User: The target is a phosphotransferase enzyme family protein from Actinomycetes.

Target sequence: MDQLPLGRDALLRVGGLIRQIHDASEGVKLPATDGWKMLLPAEEPDLMCHNDLAPWNLIMGERWVFIDWDAAGPSTRLWDLAYAAQSFGLLFDEQPVAEAALRLRAVVDGYGADAAMRKALPEALVKRTAAMYDLLESSYRRESSPGPTCT

Starting binder: MSILEEMIPIAKKFLAFTALAALAYEYGEDAEELEKYAKEKSSFSKSEFFSFFSSFRSLVARLRRQ

Predicted starting complex, target first:
């Protein structure tokens, strides 16, 4: 964590690692969604994903390994990548917008994203961050409500 | 004041910055105008970033147990 933010070469490596994880998950059958609850659900999930690909879950030893799969579940490559791109790419002081864009591109380049994914990523970033805000606000409203109490 | 109430202003700054970064990523060209707006509206520190994500992860863990 004290080695953050990551430089361009490290972000490229992160992107490639995420691609390897997604490719390894291809062919894994999705569970029936009626018994599986996602707090930040992707539209039209088609892949089992980590859902928390972030710097604090990356062990950077001889091999780089993502840990803490507690949030794993049905998602998409784009939705999972959007979280990773924001958590790895936007984590730095004095956050110049041009530098943020270059860092987002480094993750996407390392992933080897096709043209369709690159075009869809900006909207996915905003949608995912908005979903995080909505979860916070709705959770706050529930805590502030005089509604039923569970023990 | 609840942790959730404290997190909401930070989340708004993060959303605004994310939107500006996404625009710069998509169009890339006029970083000076975007930088001026971002500096005025959406700056937050690395420590605010970590605090937000740590607290958000705690919220998610709590909600999954309910």

Expert: All structures and changes in binding discussed here are predictions, not measurements.

User: The first mutant changes the binder's K to R at position 46 and L to M at position 63. K46 hydrogen-bonds with target L4 and D93; L63 touches target L39 and L135. Which way does binding move?

Expert: Downward, the prediction says, so the starting binder remains the incumbent, the design to beat. The mutant has no reliable placement, leaving the cost of these conservative mutations unexplained.

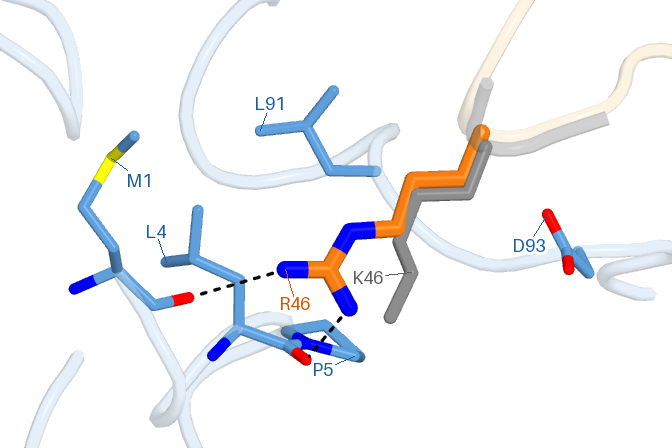
K to R at position 46 near target L4 and D93, with the old side chain gray, the new orange and target residues blue. Throughout, dashed lines are the polar contacts of just the one model drawn; the text goes by what most predictions agree on, which may be fewer bonds.

User: Binder E35 contacts target P96 and V97, and F56 lies against target L40, M132, L135 and L136. Do E to I at position 35 and F to L at position 56 make a stronger partner?

Expert: No, a weaker one is predicted, with uncertain geometry. Isoleucine cannot keep glutamate's hydrogen bond to the V97 backbone, and leucine may underfill that hydrophobic patch.

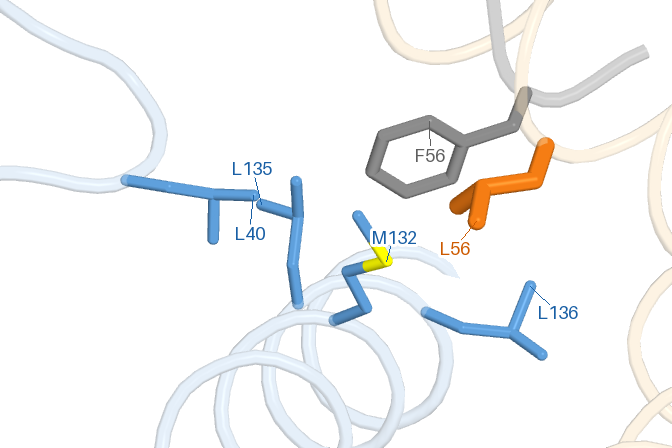
F to L at position 56, among target L40, M132, L135 and L136.

User: Starting from those same K46 and F56 contacts, is the target bound less tightly after K to Y at position 46 and F to I at position 56?

Expert: Yes, less tightly, by prediction. No dependable structure emerges, though losing the ring at 56 is again a possible cost.

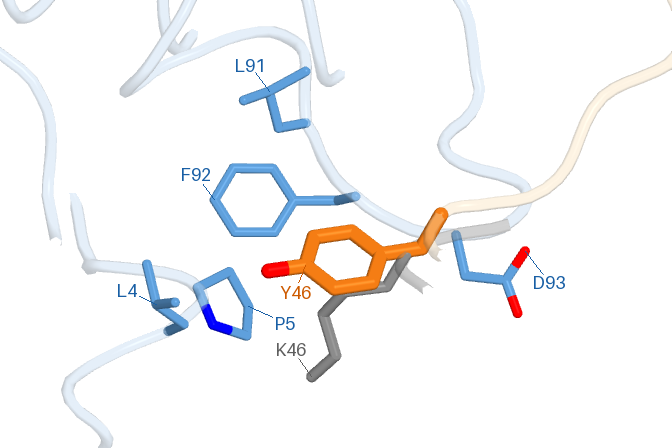
K to Y at position 46, near target L4, F92 and D93.

User: Binder T18 touches target L90, L125 and T129, R57 forms salt bridges with target D52 and D68, and V60 meets target L39. Where does binding go with T to W at position 18, R to N at position 57 and V to Y at position 60?

Expert: Sharply downward in the prediction, with no clear pose. The large rings may crowd the interface, and neutral asparagine cannot replace the salt bridges.

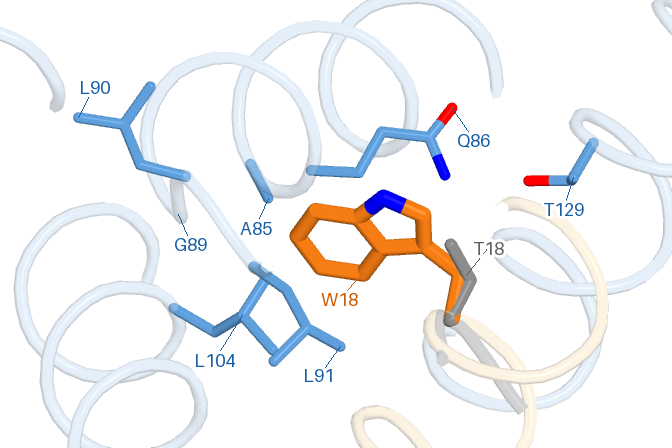
T to W at position 18, near target Q86, L90 and T129.

User: Binder A38 grazes target V97, F53 touches target W56, Y83 and M132, and L63 still meets target L39 and L135. Do A to K at position 38, F to H at position 53 and L to K at position 63 give a stronger partner?

Expert: Yes, a far stronger predicted partner, which becomes the incumbent. K38 hydrogen-bonds to the target backbone at D93 and Q95, H53 to target Y83, and K63 to target S139, despite the target's positive R142 nearby. Pairing these polar groups probably helps, but no single mutation can take the credit.

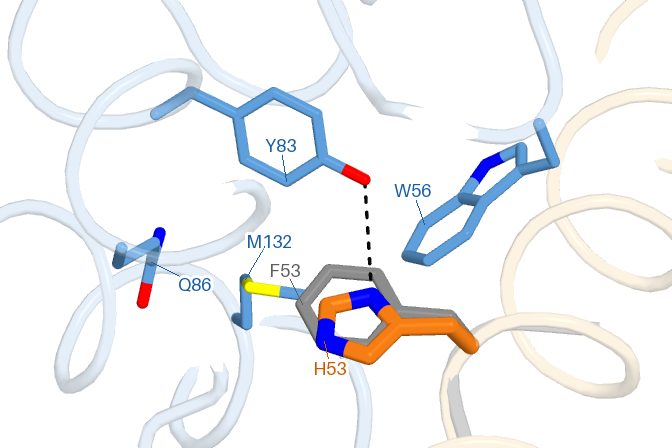
F to H at position 53, beside target W56 and Y83.

User: Binder F14 now touches target Q86, T129 and M132, and F17 touches target L91, F92, D93, V97 and A100. Does the grip loosen with F to Y at positions 14 and 17?

Expert: No, it is predicted to tighten, and both mutations carry forward. Y14 loses M132, while Y17 loses A100 but hydrogen-bonds to the target backbone at F92 and Q95. Tyrosine plausibly suits this loop by combining ring packing with a hydroxyl.

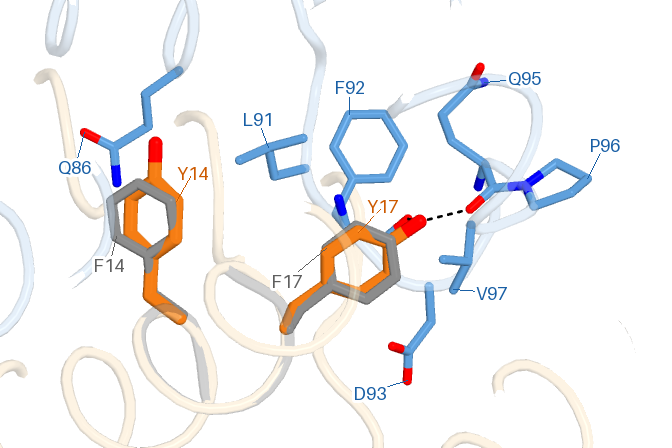
F to Y at positions 14 and 17, near target Q86, F92 and Q95.

User: Binder A11 rests on target Y133, and E35 still bonds to target V97. Which way does binding move with A to M at position 11 and E to T at position 35?

Expert: Steeply downward, as computed. The new contacts are uncertain, but methionine may be too bulky and threonine too short.

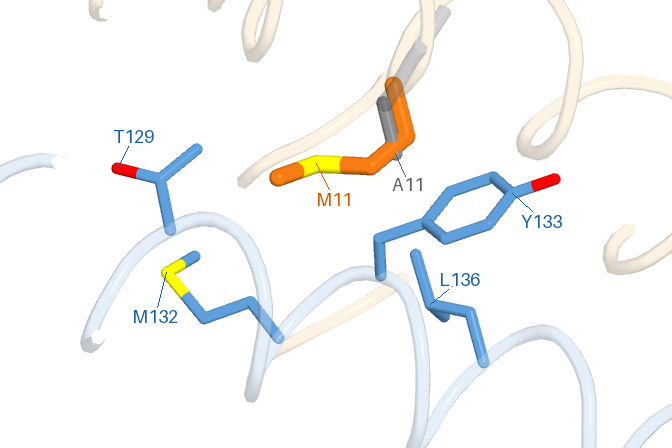
A to M at position 11, near target Y133 and L136.

User: Binder Y17 holds the target loop around F92, and S43 brushes target D93. Do Y to S at position 17 and S to N at position 43 yield a stronger partner?

Expert: No, a much weaker one is expected. It cannot be placed confidently, but serine presumably leaves the ring's space empty.

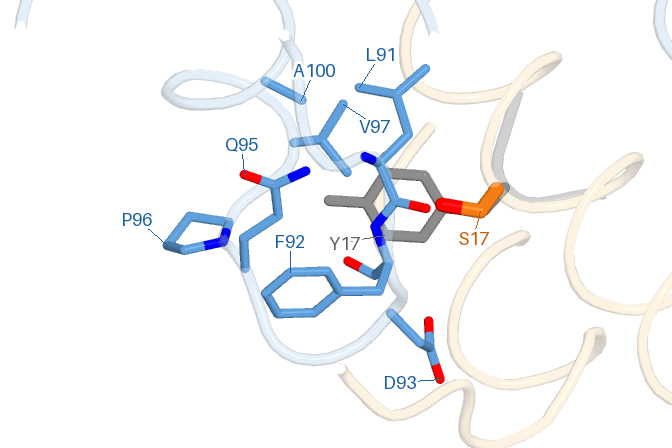
Y to S at position 17, near target L91, F92 and V97.

User: Binder Y14 contacts target Q86 and T129, and V60 contacts target L39. Is binding looser after Y to T at position 14 and V to Y at position 60?

Expert: Yes, far looser, as modelled. Y60 adds target A71, but T14 hardly reaches its neighbours, and binder F44 loses contacts with target L91 and D93. Lost packing may outweigh the gain.

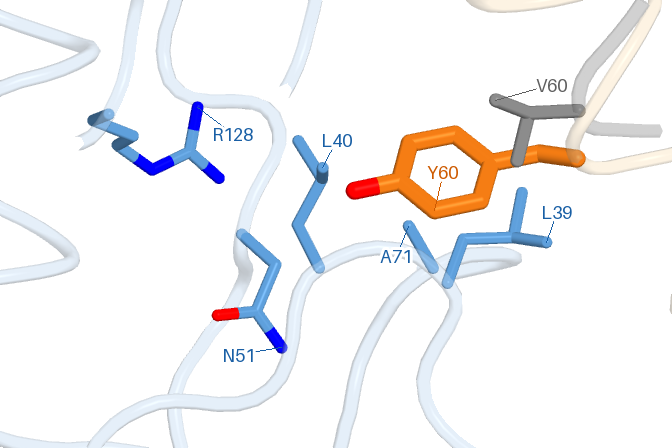
V to Y at position 60, near target L39 and A71.

User: Besides those Y14 contacts, binder L20 touches target V97, and Y25 sits among target L104, R105, L121 and P122, bonding to the target's R118 backbone. Where does binding go with Y to L at position 14, L to I at position 20 and Y to F at position 25?

Expert: Upward, by prediction, making this the incumbent. L14 keeps Q86 and T129, I20 adds target L91, and F25 gives up the R118 bond but adds target V108. Binder Y17 shifts its hydrogen bonding to target D93. Together the mutations may fit these nonpolar surfaces better.

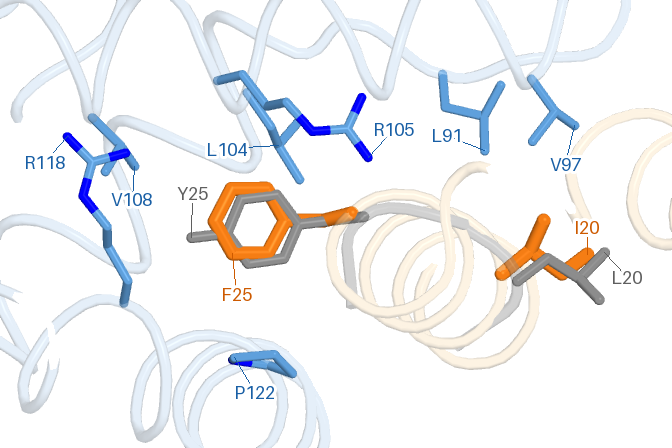
Y to F at position 25 and L to I at position 20, near target L91, V97, L104 and V108.

User: Binder Y17 and F44 both engage target F92 and D93, while F52 covers target M132 and L136. Do Y to M at position 17, F to Y at position 44 and F to P at position 52 make a stronger partner?

Expert: No, a far weaker one is predicted, without a trustworthy structure. Proline may disrupt the binder's third helix, and methionine lacks tyrosine's hydroxyl.

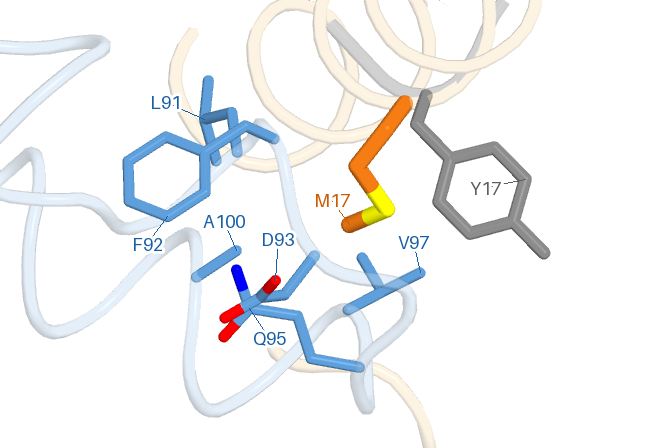
Y to M at position 17, near target L91, F92 and D93.

User: Binder M7 touches target L136, A31 touches target A98, and R64 contacts target A71 and the D70 backbone. Is the target held less tightly after M to Q at position 7, A to L at position 31 and R to E at position 64?

Expert: Yes, much less tightly, the prediction says. L31 keeps A98, but Q7 only skims L136, and E64 loses the D70 hydrogen bond and rests on target L39. A negative charge probably fits poorly near the target's aspartates.

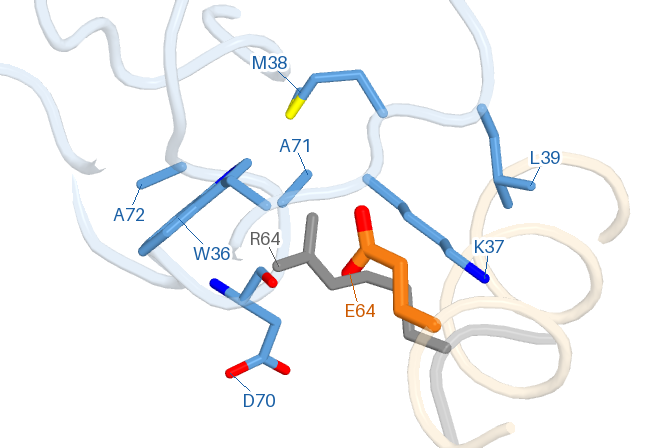
R to E at position 64, near target L39, D70 and A71.

User: Binder F25 occupies the pocket by target V108, and F44 touches target F92 and D93. Which way does binding move with F to Y at position 25 and F to V at position 44?

Expert: Far downward, as computed. Both positions keep their partners, so their contacts do not explain the drop. Elsewhere the contacts shuffle, with binder L14 losing target Q86 and binder I20 losing target L91.

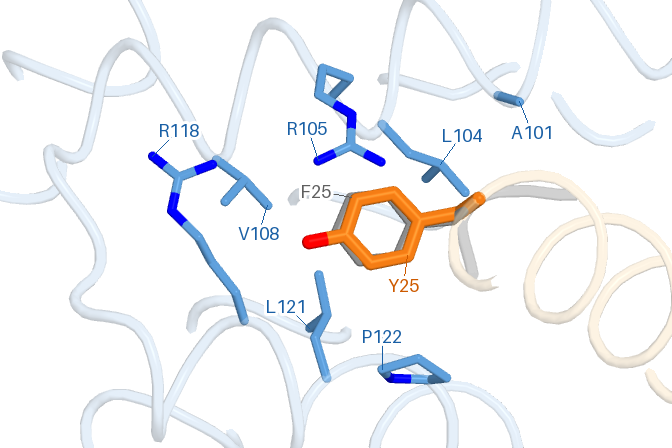
F to Y at position 25, among target L104, V108 and P122.

User: Binder Y17 meets target L91, F92 and D93, S45 skims that loop, and F25 sits in its pocket. Do Y to R at position 17, F to Y at position 25 and S to T at position 45 give a stronger partner?

Expert: No, a much weaker one is expected. R17 gains a salt bridge to target E94 and Y25 keeps the pocket contacts, but T45 makes no lasting contact and binder K38 loses its bond to target F92. The new charge pair may not repay the loss of the ring at 17.

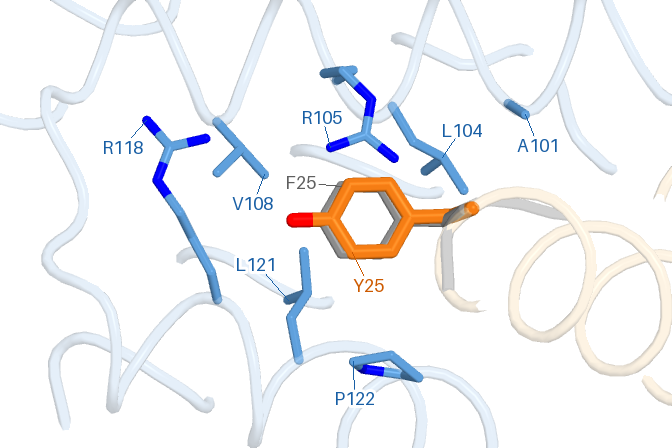
F to Y at position 25, near target R105, R118 and L121.

User: Binder L15 touches target T129 and A130, S43 grazes target D93, and F56 fills the patch around target M132. Is binding looser after L to S at position 15, S to K at position 43 and F to Q at position 56?

Expert: Yes, far looser by prediction, and the arrangement is unresolved. Polar side chains at 15 and 56 likely sacrifice hydrophobic burial.

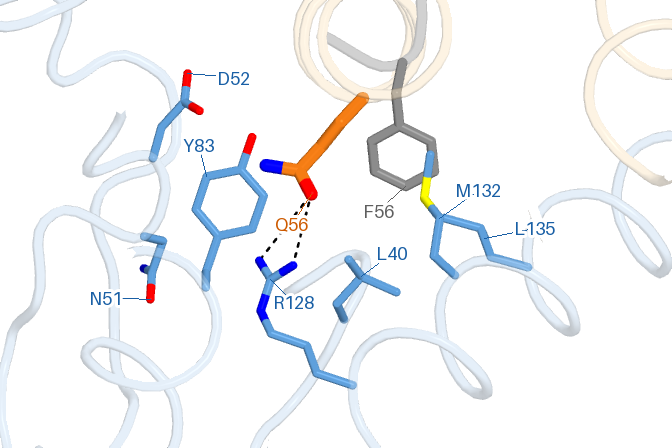
F to Q at position 56, near target L40, M132 and L135.

User: Binder A22 touches target P122 and L125, with F56 as before. Where does binding go with A to V at position 22 and F to W at position 56?

Expert: Downward, as modelled. V22 keeps its partners and the tryptophan adds target L39, but binder F25 loses target V108 and L121, and binder R57 loses its salt bridge to target D52. Extra bulk may displace these neighbours.

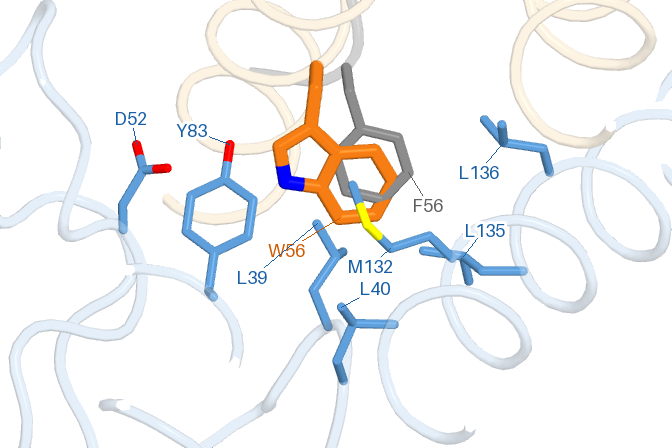
F to W at position 56, near target L39, L40, D52 and M132.

User: Which design is best overall?

Expert: The tenth mutant, predicted to bind far better than the start. It carries the new residues L14, Y17, I20, F25, K38, H53 and K63.

Final binder: MSILEEMIPIAKKLLAYTAIAALAFEYGEDAEELEKYKKEKSSFSKSEFFSFHSSFRSLVARKRRQ

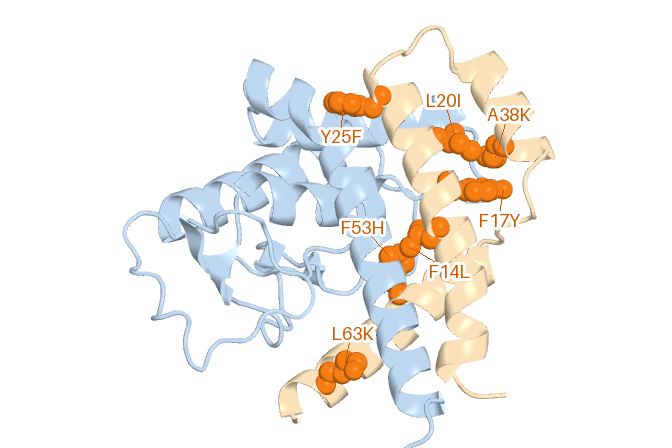
The final complex, with the target pale blue, the binder pale orange and side chains that differ from the start as orange spheres.

User: What does this target want from a binder?

Expert: The mutations come in groups, so individual preferences are inferences. Against the target's helices, the predictions favor hydrophobic binder residues: leucine at 14 and 15, isoleucine at 20, and phenylalanine at 25, 52 and 56. Along the target loop from L91 to Q95, they favor packing combined with hydrogen bonds, supplied by binder Y17, K38 and F44. They also favor polar partners on the binder's third helix: H53 for target Y83, R57 for target D52 and D68, K63 for target S139, and R64 for the target's D70 backbone.

The predictions disfavor mutants that replace F56 with something smaller, larger or polar, remove the ring at 17, or give up E35 or the arginines at 57 and 64. Added bulk at 11, 18, 22 or 60 and proline within the third helix likewise appear only in mutants predicted to bind more weakly.